Nanobody variants against a RelE/ParE family toxin

The surface our nanobody covers has two parts: a strand near the target's N-terminus, and the neighbouring helices, where hydrophobic side chains lie among charged ones. It belongs to a type II toxin-antitoxin system RelE/ParE family toxin from Coriobacteriia. Every structure and outcome here comes from computational modelling and scoring of the interface, not from experiment.

Here is the target: MRSVEFRPRAAVDIEGIVVYLAYALKMPQAARRTAEELYAAIDRIADNPFSGRVLSDDGLGREYRRILVKRYWVYYSFTDEALAVWRVFHTTQNHDVYGFELLGE

And here is the starting nanobody: QVQLVESGGGVVQPGRSLRLSCAASGFIFFIALMGWYRQAPGKQRELVAYIYAYGRYKRYADSVKGRFTISRDNSKNTMYLQMNSLKPEDTAVYYCARLNARTRKADYWGQGTQVTVSS

In silico complex, binder last:
Amino acid sequence: MRSVEFRPRAAVDIEGIVVYLAYALKMPQAARRTAEELYAAIDRIADNPFSGRVLSDDGLGREYRRILVKRYWVYYSFTDEALAVWRVFHTTQNHDVYGFELLGE
Amino acid sequence: QVQLVESGGGVVQPGRSLRLSCAASGFIFFIALMGWYRQAPGKQRELVAYIYAYGRYKRYADSVKGRFTISRDNSKNTMYLQMNSLKPEDTAVYYCARLNARTRKADYWGQGTQVTVSS
Repeated sequence: MRSVEFRPRAAVDIEGIVVYLAYALKMPQAARRTAEELYAAIDRIADNPFSGRVLSDDGLGREYRRILVKRYWVYYSFTDEALAVWRVFHTTQNHDVYGFELLGE
Repeated sequence: QVQLVESGGGVVQPGRSLRLSCAASGFIFFIALMGWYRQAPGKQRELVAYIYAYGRYKRYADSVKGRFTISRDNSKNTMYLQMNSLKPEDTAVYYCARLNARTRKADYWGQGTQVTVSS
């Protein structure tokens, strides 16, 4: 069973989603369900990481993948030992595959 | 307002166990990075363990690995520290903390609970 690691930016992404839903939209139940669904999906891809779609424009040689969870893309990479979650974006956000360079820190 | 309240400290003999609890309120607990710190007399406060909202992601200080277990119950807004095989060097005030997810540094602290391990 792979360990799961969250890059700092991915942790901030998820916190931002939950805070926005709970406080800005005043939907605390939806915020909780969204977090639970994100984490459940991350559990599933930790056990079957090939299920996500390979990003075709990664010029860095690292295989990044994404999976759709409700209205959010979860971007991740993995080894035999670990799954790393890099970003979580709402599908309506303007996101660029090359944004991983800004996230890699 | 963020509140963290520790409980479960006490005086125990070496080799015994204690379980600390941290009741949290005033923030969204189930997404928070949470941790236990301790401060022995005359020493700097040090990280003991932390646990992410995703419960598989936890880390321990080398001095407590294999003896201490961090856990959380998101339905009760409570974090725990199970401390087994206690040693005199575990004597400290134990603090519950919420960590900033980006910096991994504590930004909120509880008042602390005393743990004393002596014969």

Numbering runs sequentially along each chain. At the outset, the binder's CDR1 residues I28, F30 and I31 gather around target V18. In CDR2, Y52, A53 and Y54 cover the area of target F6 and Y39, while binder R56 pairs with target D43. In CDR3, R104 hydrogen-bonds to the backbone of target F6. We compare each mutant with the parent, the best design so far.

We begin with A53M in CDR2, and predicted binding is weaker. Alanine rests against target Y39, whereas the methionine mutant cannot be placed reliably, so we have no new contacts to explain the loss.

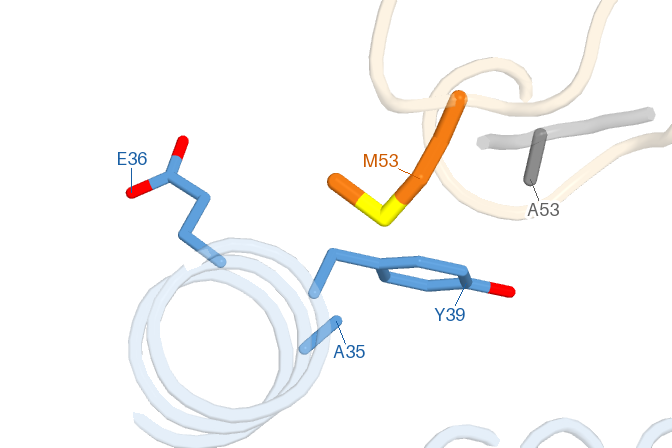
A53M beside target A35, E36 and Y39, with the old side chain gray, the new one orange and target residues blue. Dashes in these pictures mark polar contacts in a single prediction; a bond that most other predictions lack is treated as absent in the text.

With Y57D, also in CDR2, predicted affinity rises. Tyrosine only grazes target V4 and F6. Aspartate settles against target E5 and F6 and hydrogen-bonds to the F6 backbone, suggesting that this strand suits a short hydrogen-bond acceptor. This mutant becomes the parent.

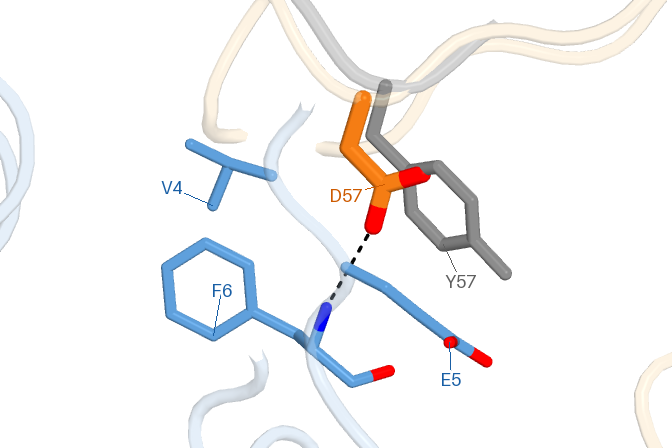
Y57D beside target V4, E5 and F6.

The CDR2 pair D57M and R59K is inferior by the score. Methionine touches target V4 and E5 but lacks the backbone bond, and lysine gives up arginine's faint contact with E5. The missing bond is a plausible cause, though either swap could contribute.

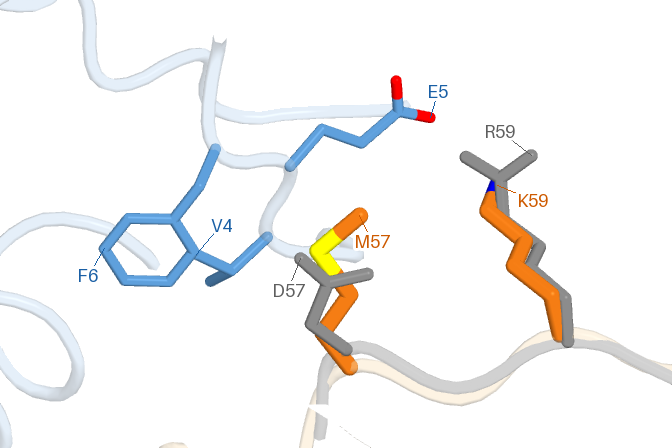
D57M and R59K with target V4, E5 and F6.

Combining F30Q with Y52F makes predicted binding far weaker. In the parent, F30 lies on target V18, A31, R32 and A35, and Y52 on target F6 and A11. The mutant sheds a ring at one site and a hydroxyl at the other, and finds no dependable fit.

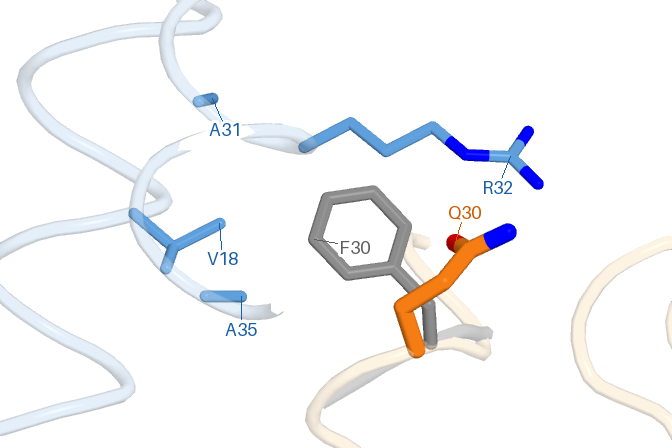
F30Q among target V18, A31, R32 and A35.

When I31F comes with A53F, predicted affinity falls sharply. Binder I31 normally meets target E15 and V18, and A53 meets target Y39. Two added rings may crowd these helices, but the modelled complex is too uncertain to tell.

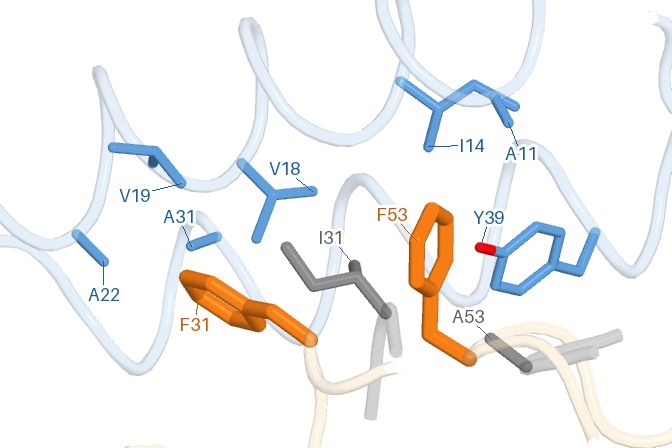
I31F and A53F with target residues including I14, V18 and Y39.

Y54N is far inferior by the score. The tyrosine spans target V4, F6, Y39, I42 and D43, hydrogen-bonding to D43. With asparagine no convincing arrangement emerges, perhaps because nothing in this mutant makes up for that coverage.

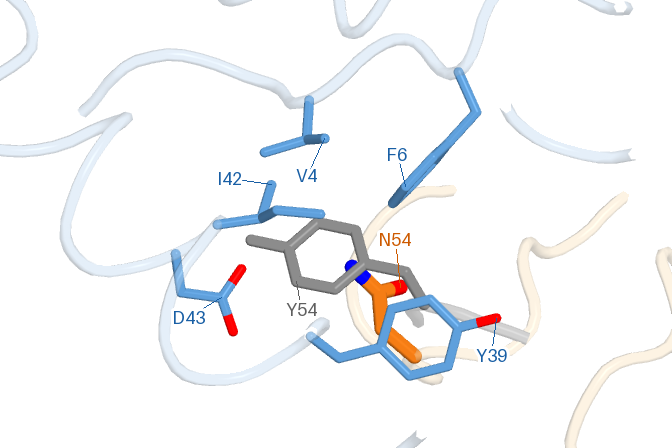
Y54N with target V4, F6, Y39, I42 and D43.

For Y52H, predicted binding is reduced. Histidine keeps target F6 but loses A11. Elsewhere, binder D57 loses its backbone bond and R104 comes off target P8, so the larger ring may help seat the other contacts too.

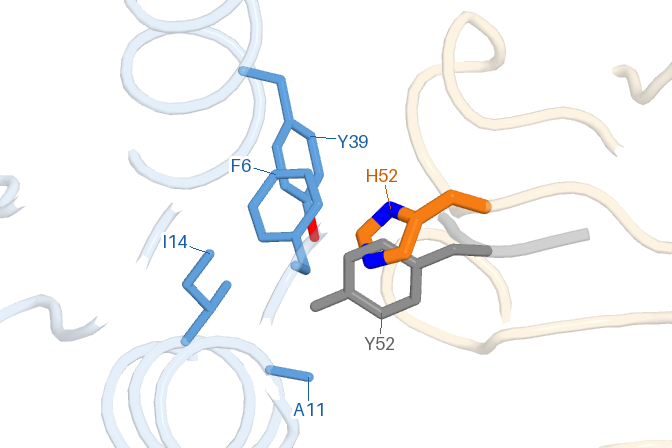
Y52H near target F6, A11, I14 and Y39.

Now take D57L: predicted affinity falls steeply. Leucine is branched like aspartate, but its side chain cannot hydrogen-bond to the target F6 backbone, and the binder has no settled position. That points to polarity mattering more than shape here.

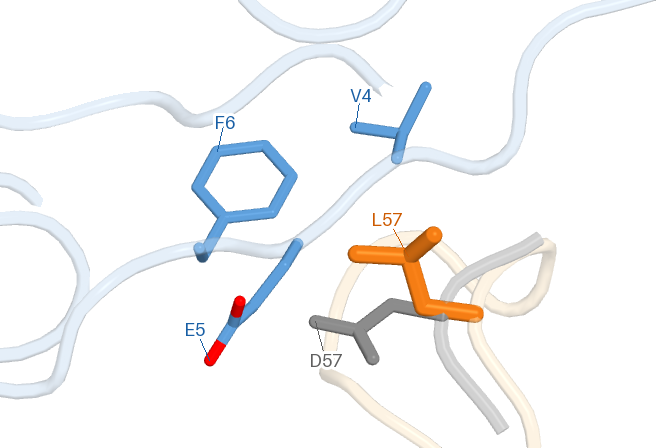
D57L laid onto the parent's pose, beside target V4, E5 and F6.

The CDR1 swap F30Y is superior by the score. The ring keeps its contacts with target V18, A31, R32 and A35 and gains a hydrogen bond to the R32 backbone. The hydroxyl seems to add an anchor at no cost in packing. We carry Y30 forward alongside D57.

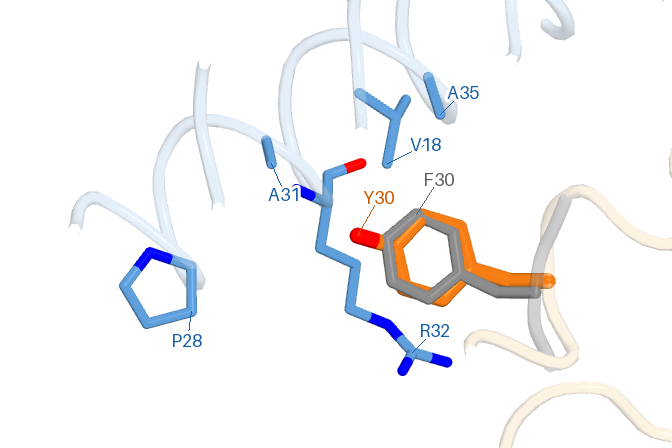
F30Y among target V18, P28, A31, R32 and A35.

With Y52L and R104I together, predicted binding is greatly reduced. Leucine holds target F6 but not A11, while isoleucine loses arginine's bond to the F6 backbone and its contact with target P8. Binder Y54 also leaves the strand. New contacts, including a salt bridge from binder R56 to target D47, evidently do not compensate.

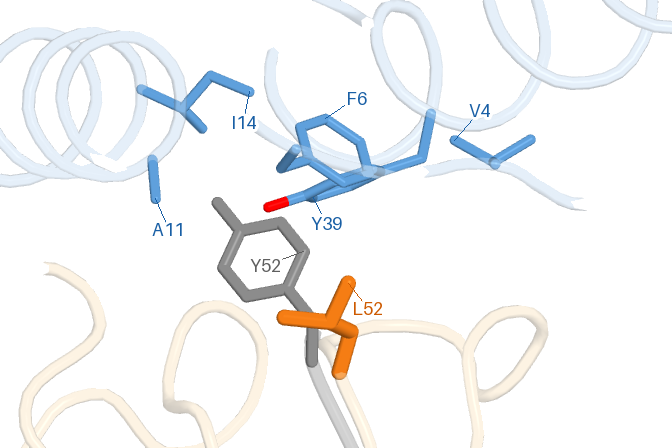
Y52L with target V4, F6, A11, I14 and Y39.

Y30L gives weaker predicted binding. Leucine stays on target R32 and A35 but trades V18 and A31 for E36 and Y39, and the backbone bond disappears. Binder Y54 also loses its bond to target D43. A ring probably bridges the two helices better.

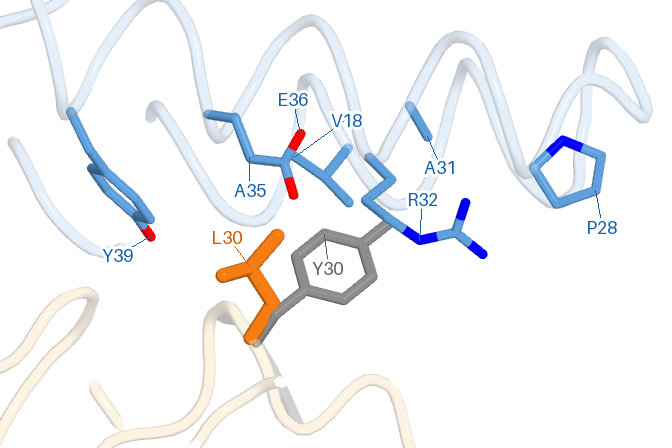
Y30L with target residues including V18, R32, A35 and Y39.

After A53L, predicted binding is essentially unchanged. Leucine reaches target F6 as well as Y39, but binder Y54 shifts from target V4 and F6 toward E36. Gains and losses appear to cancel, and we keep the parent. Since leucine is tolerated, size alone is unlikely to explain the methionine result.

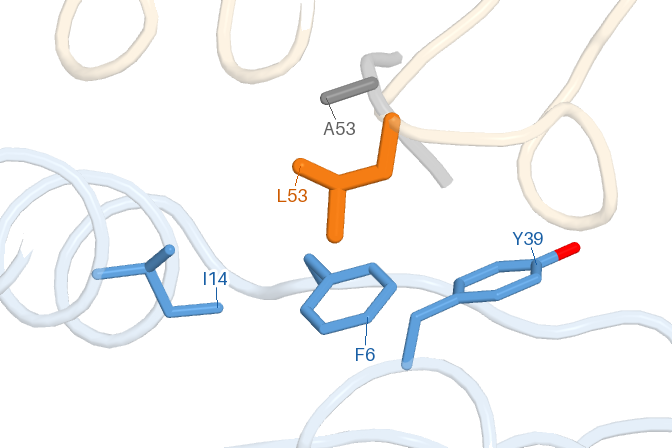
A53L beside target F6, I14 and Y39.

Pair A53T with Y54E, and predicted binding is improved. Threonine touches both target F6 and Y39, while glutamate abandons tyrosine's broad footprint and makes no lasting contact. Meanwhile binder Y52 gains target Y39, and R56 gains target S3 and a backbone-to-backbone hydrogen bond with V4. The loop seems to reseat, which could explain why losing the tyrosine is tolerable here but not in Y54N. We cannot credit either swap alone, and both enter the parent.

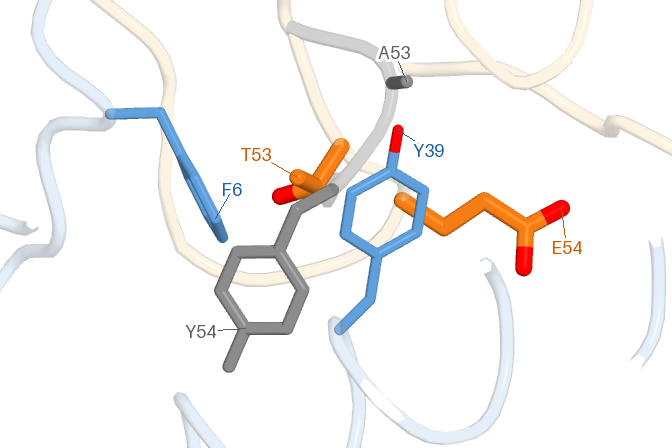
A53T and Y54E near target F6 and Y39, with the old binder laid onto the new pose.

The mutant carrying Y52L and G55I is far inferior by the score. Binder Y52 now contacts target F6, A11 and Y39, with a hydrogen bond to Y39; leucine retains only F6. Isoleucine leans on target D43, which glycine hardly reaches, and binder T53 and R56 lose target F6 and S3 respectively. Either swap could be disturbing the loop.

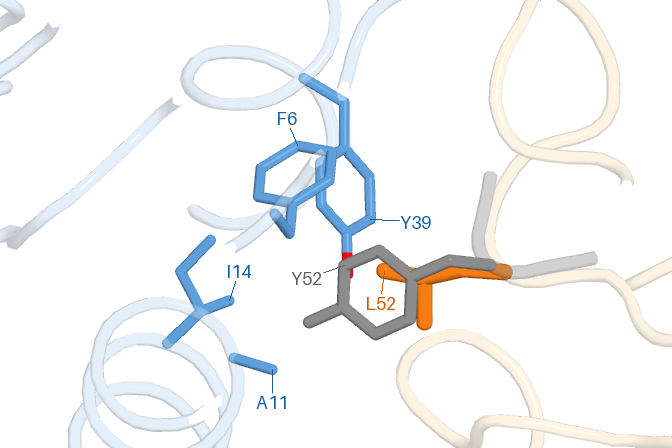
Y52L beside target F6, A11, I14 and Y39.

Predicted affinity falls a long way with Y30E. The tyrosine covers the patch around target V18 and A35 and bonds to the R32 backbone, whereas glutamate yields no trustworthy complex. A charge is probably costly on this largely nonpolar surface, even with target R32 nearby.

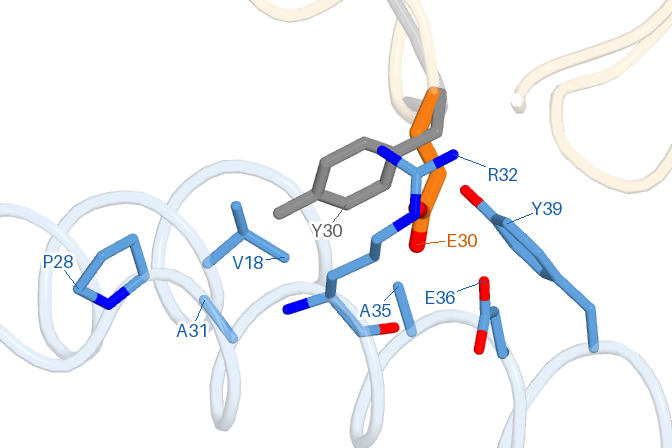
Y30E laid onto the parent's pose, with target residues including V18, A31, R32 and A35.

Y52G leaves predicted binding much weaker. Glycine has no side chain to replace the ring against target F6, A11 and Y39, and the binder's placement becomes uncertain. An empty space and a looser loop are both plausible reasons.

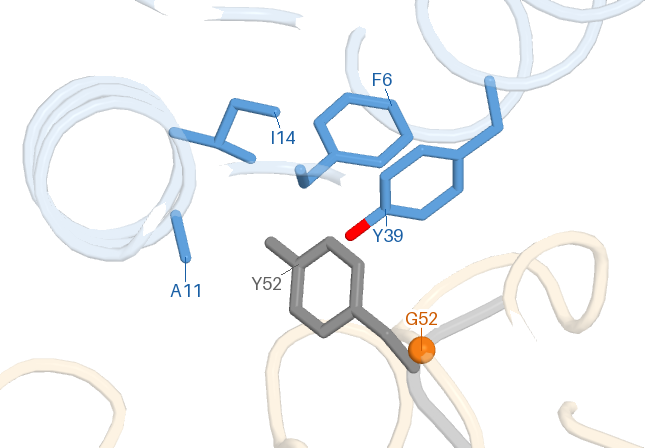
Y52G laid onto the parent's pose, near target F6, A11, I14 and Y39.

With R56E, predicted binding is sharply reduced. Arginine lies along target M1, S3, V4 and D43, bonds to the backbones of R2 and V4, and forms a salt bridge with D47. The mutant has no reliable docking, as we might expect if those target acids repel glutamate.

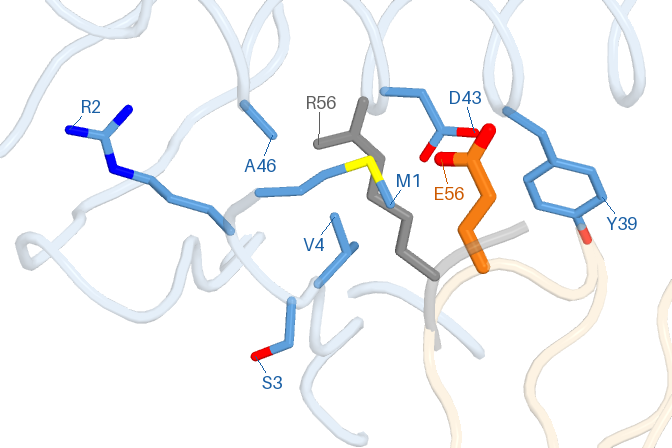
R56E laid onto the parent's pose, with target residues including M1, R2, S3, V4 and D43.

For R56M with R104M, predicted affinity falls heavily. Both arginines hydrogen-bond to the target backbone, at R2 and F6 respectively. Methionine side chains are long but offer neither those bonds nor a charge, and no credible complex results. We cannot divide the loss between the two swaps.

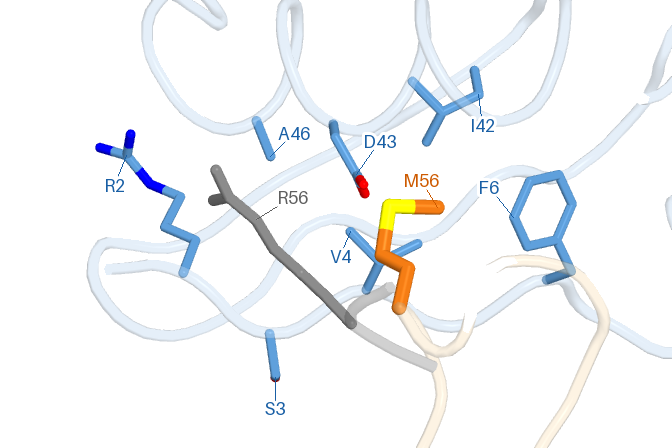
R56M laid onto the parent's pose, with target residues including R2, V4, F6 and D43.

The best design of the series carries F30Y, A53T, Y54E and Y57D. Its predicted binding is far stronger than the start's, and its interface is modelled with confidence.

Its sequence is: QVQLVESGGGVVQPGRSLRLSCAASGFIFYIALMGWYRQAPGKQRELVAYIYTEGRDKRYADSVKGRFTISRDNSKNTMYLQMNSLKPEDTAVYYCARLNARTRKADYWGQGTQVTVSS

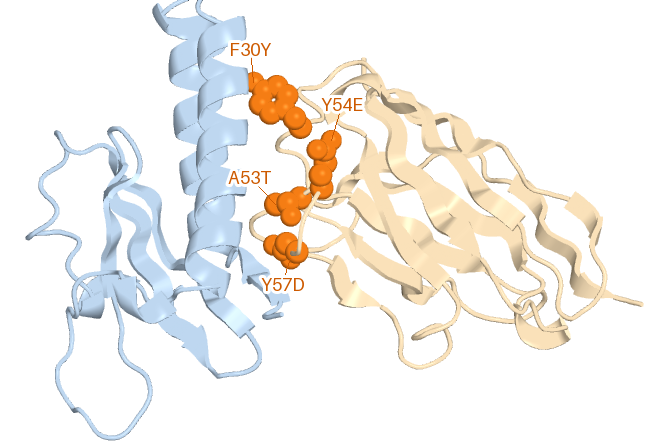
The whole final complex, with the target pale blue, the binder pale orange and side chains that differ from the start as orange spheres.

So what does this target want from a binder? On the helices, the predictions favor tyrosine at binder position 30, packing while it bonds to the target R32 backbone, with binder I28 and I31 around target V18. They favor another tyrosine at 52, against target F6, A11 and Y39. Threonine at 53 and glutamate at 54 are supported as a pair.

Along the target's N-terminal stretch, the predictions favor side chains that hydrogen-bond to backbone: aspartate at binder position 57 and arginine at 56, which also answers target D47. Arginine at 104 fits that pattern, though it is never swapped alone. They argue against smaller replacements for the rings at 30 and 52, hydrophobic residues at 57, negative charge at 30 or 56, and a lone swap to methionine at 53 or asparagine at 54.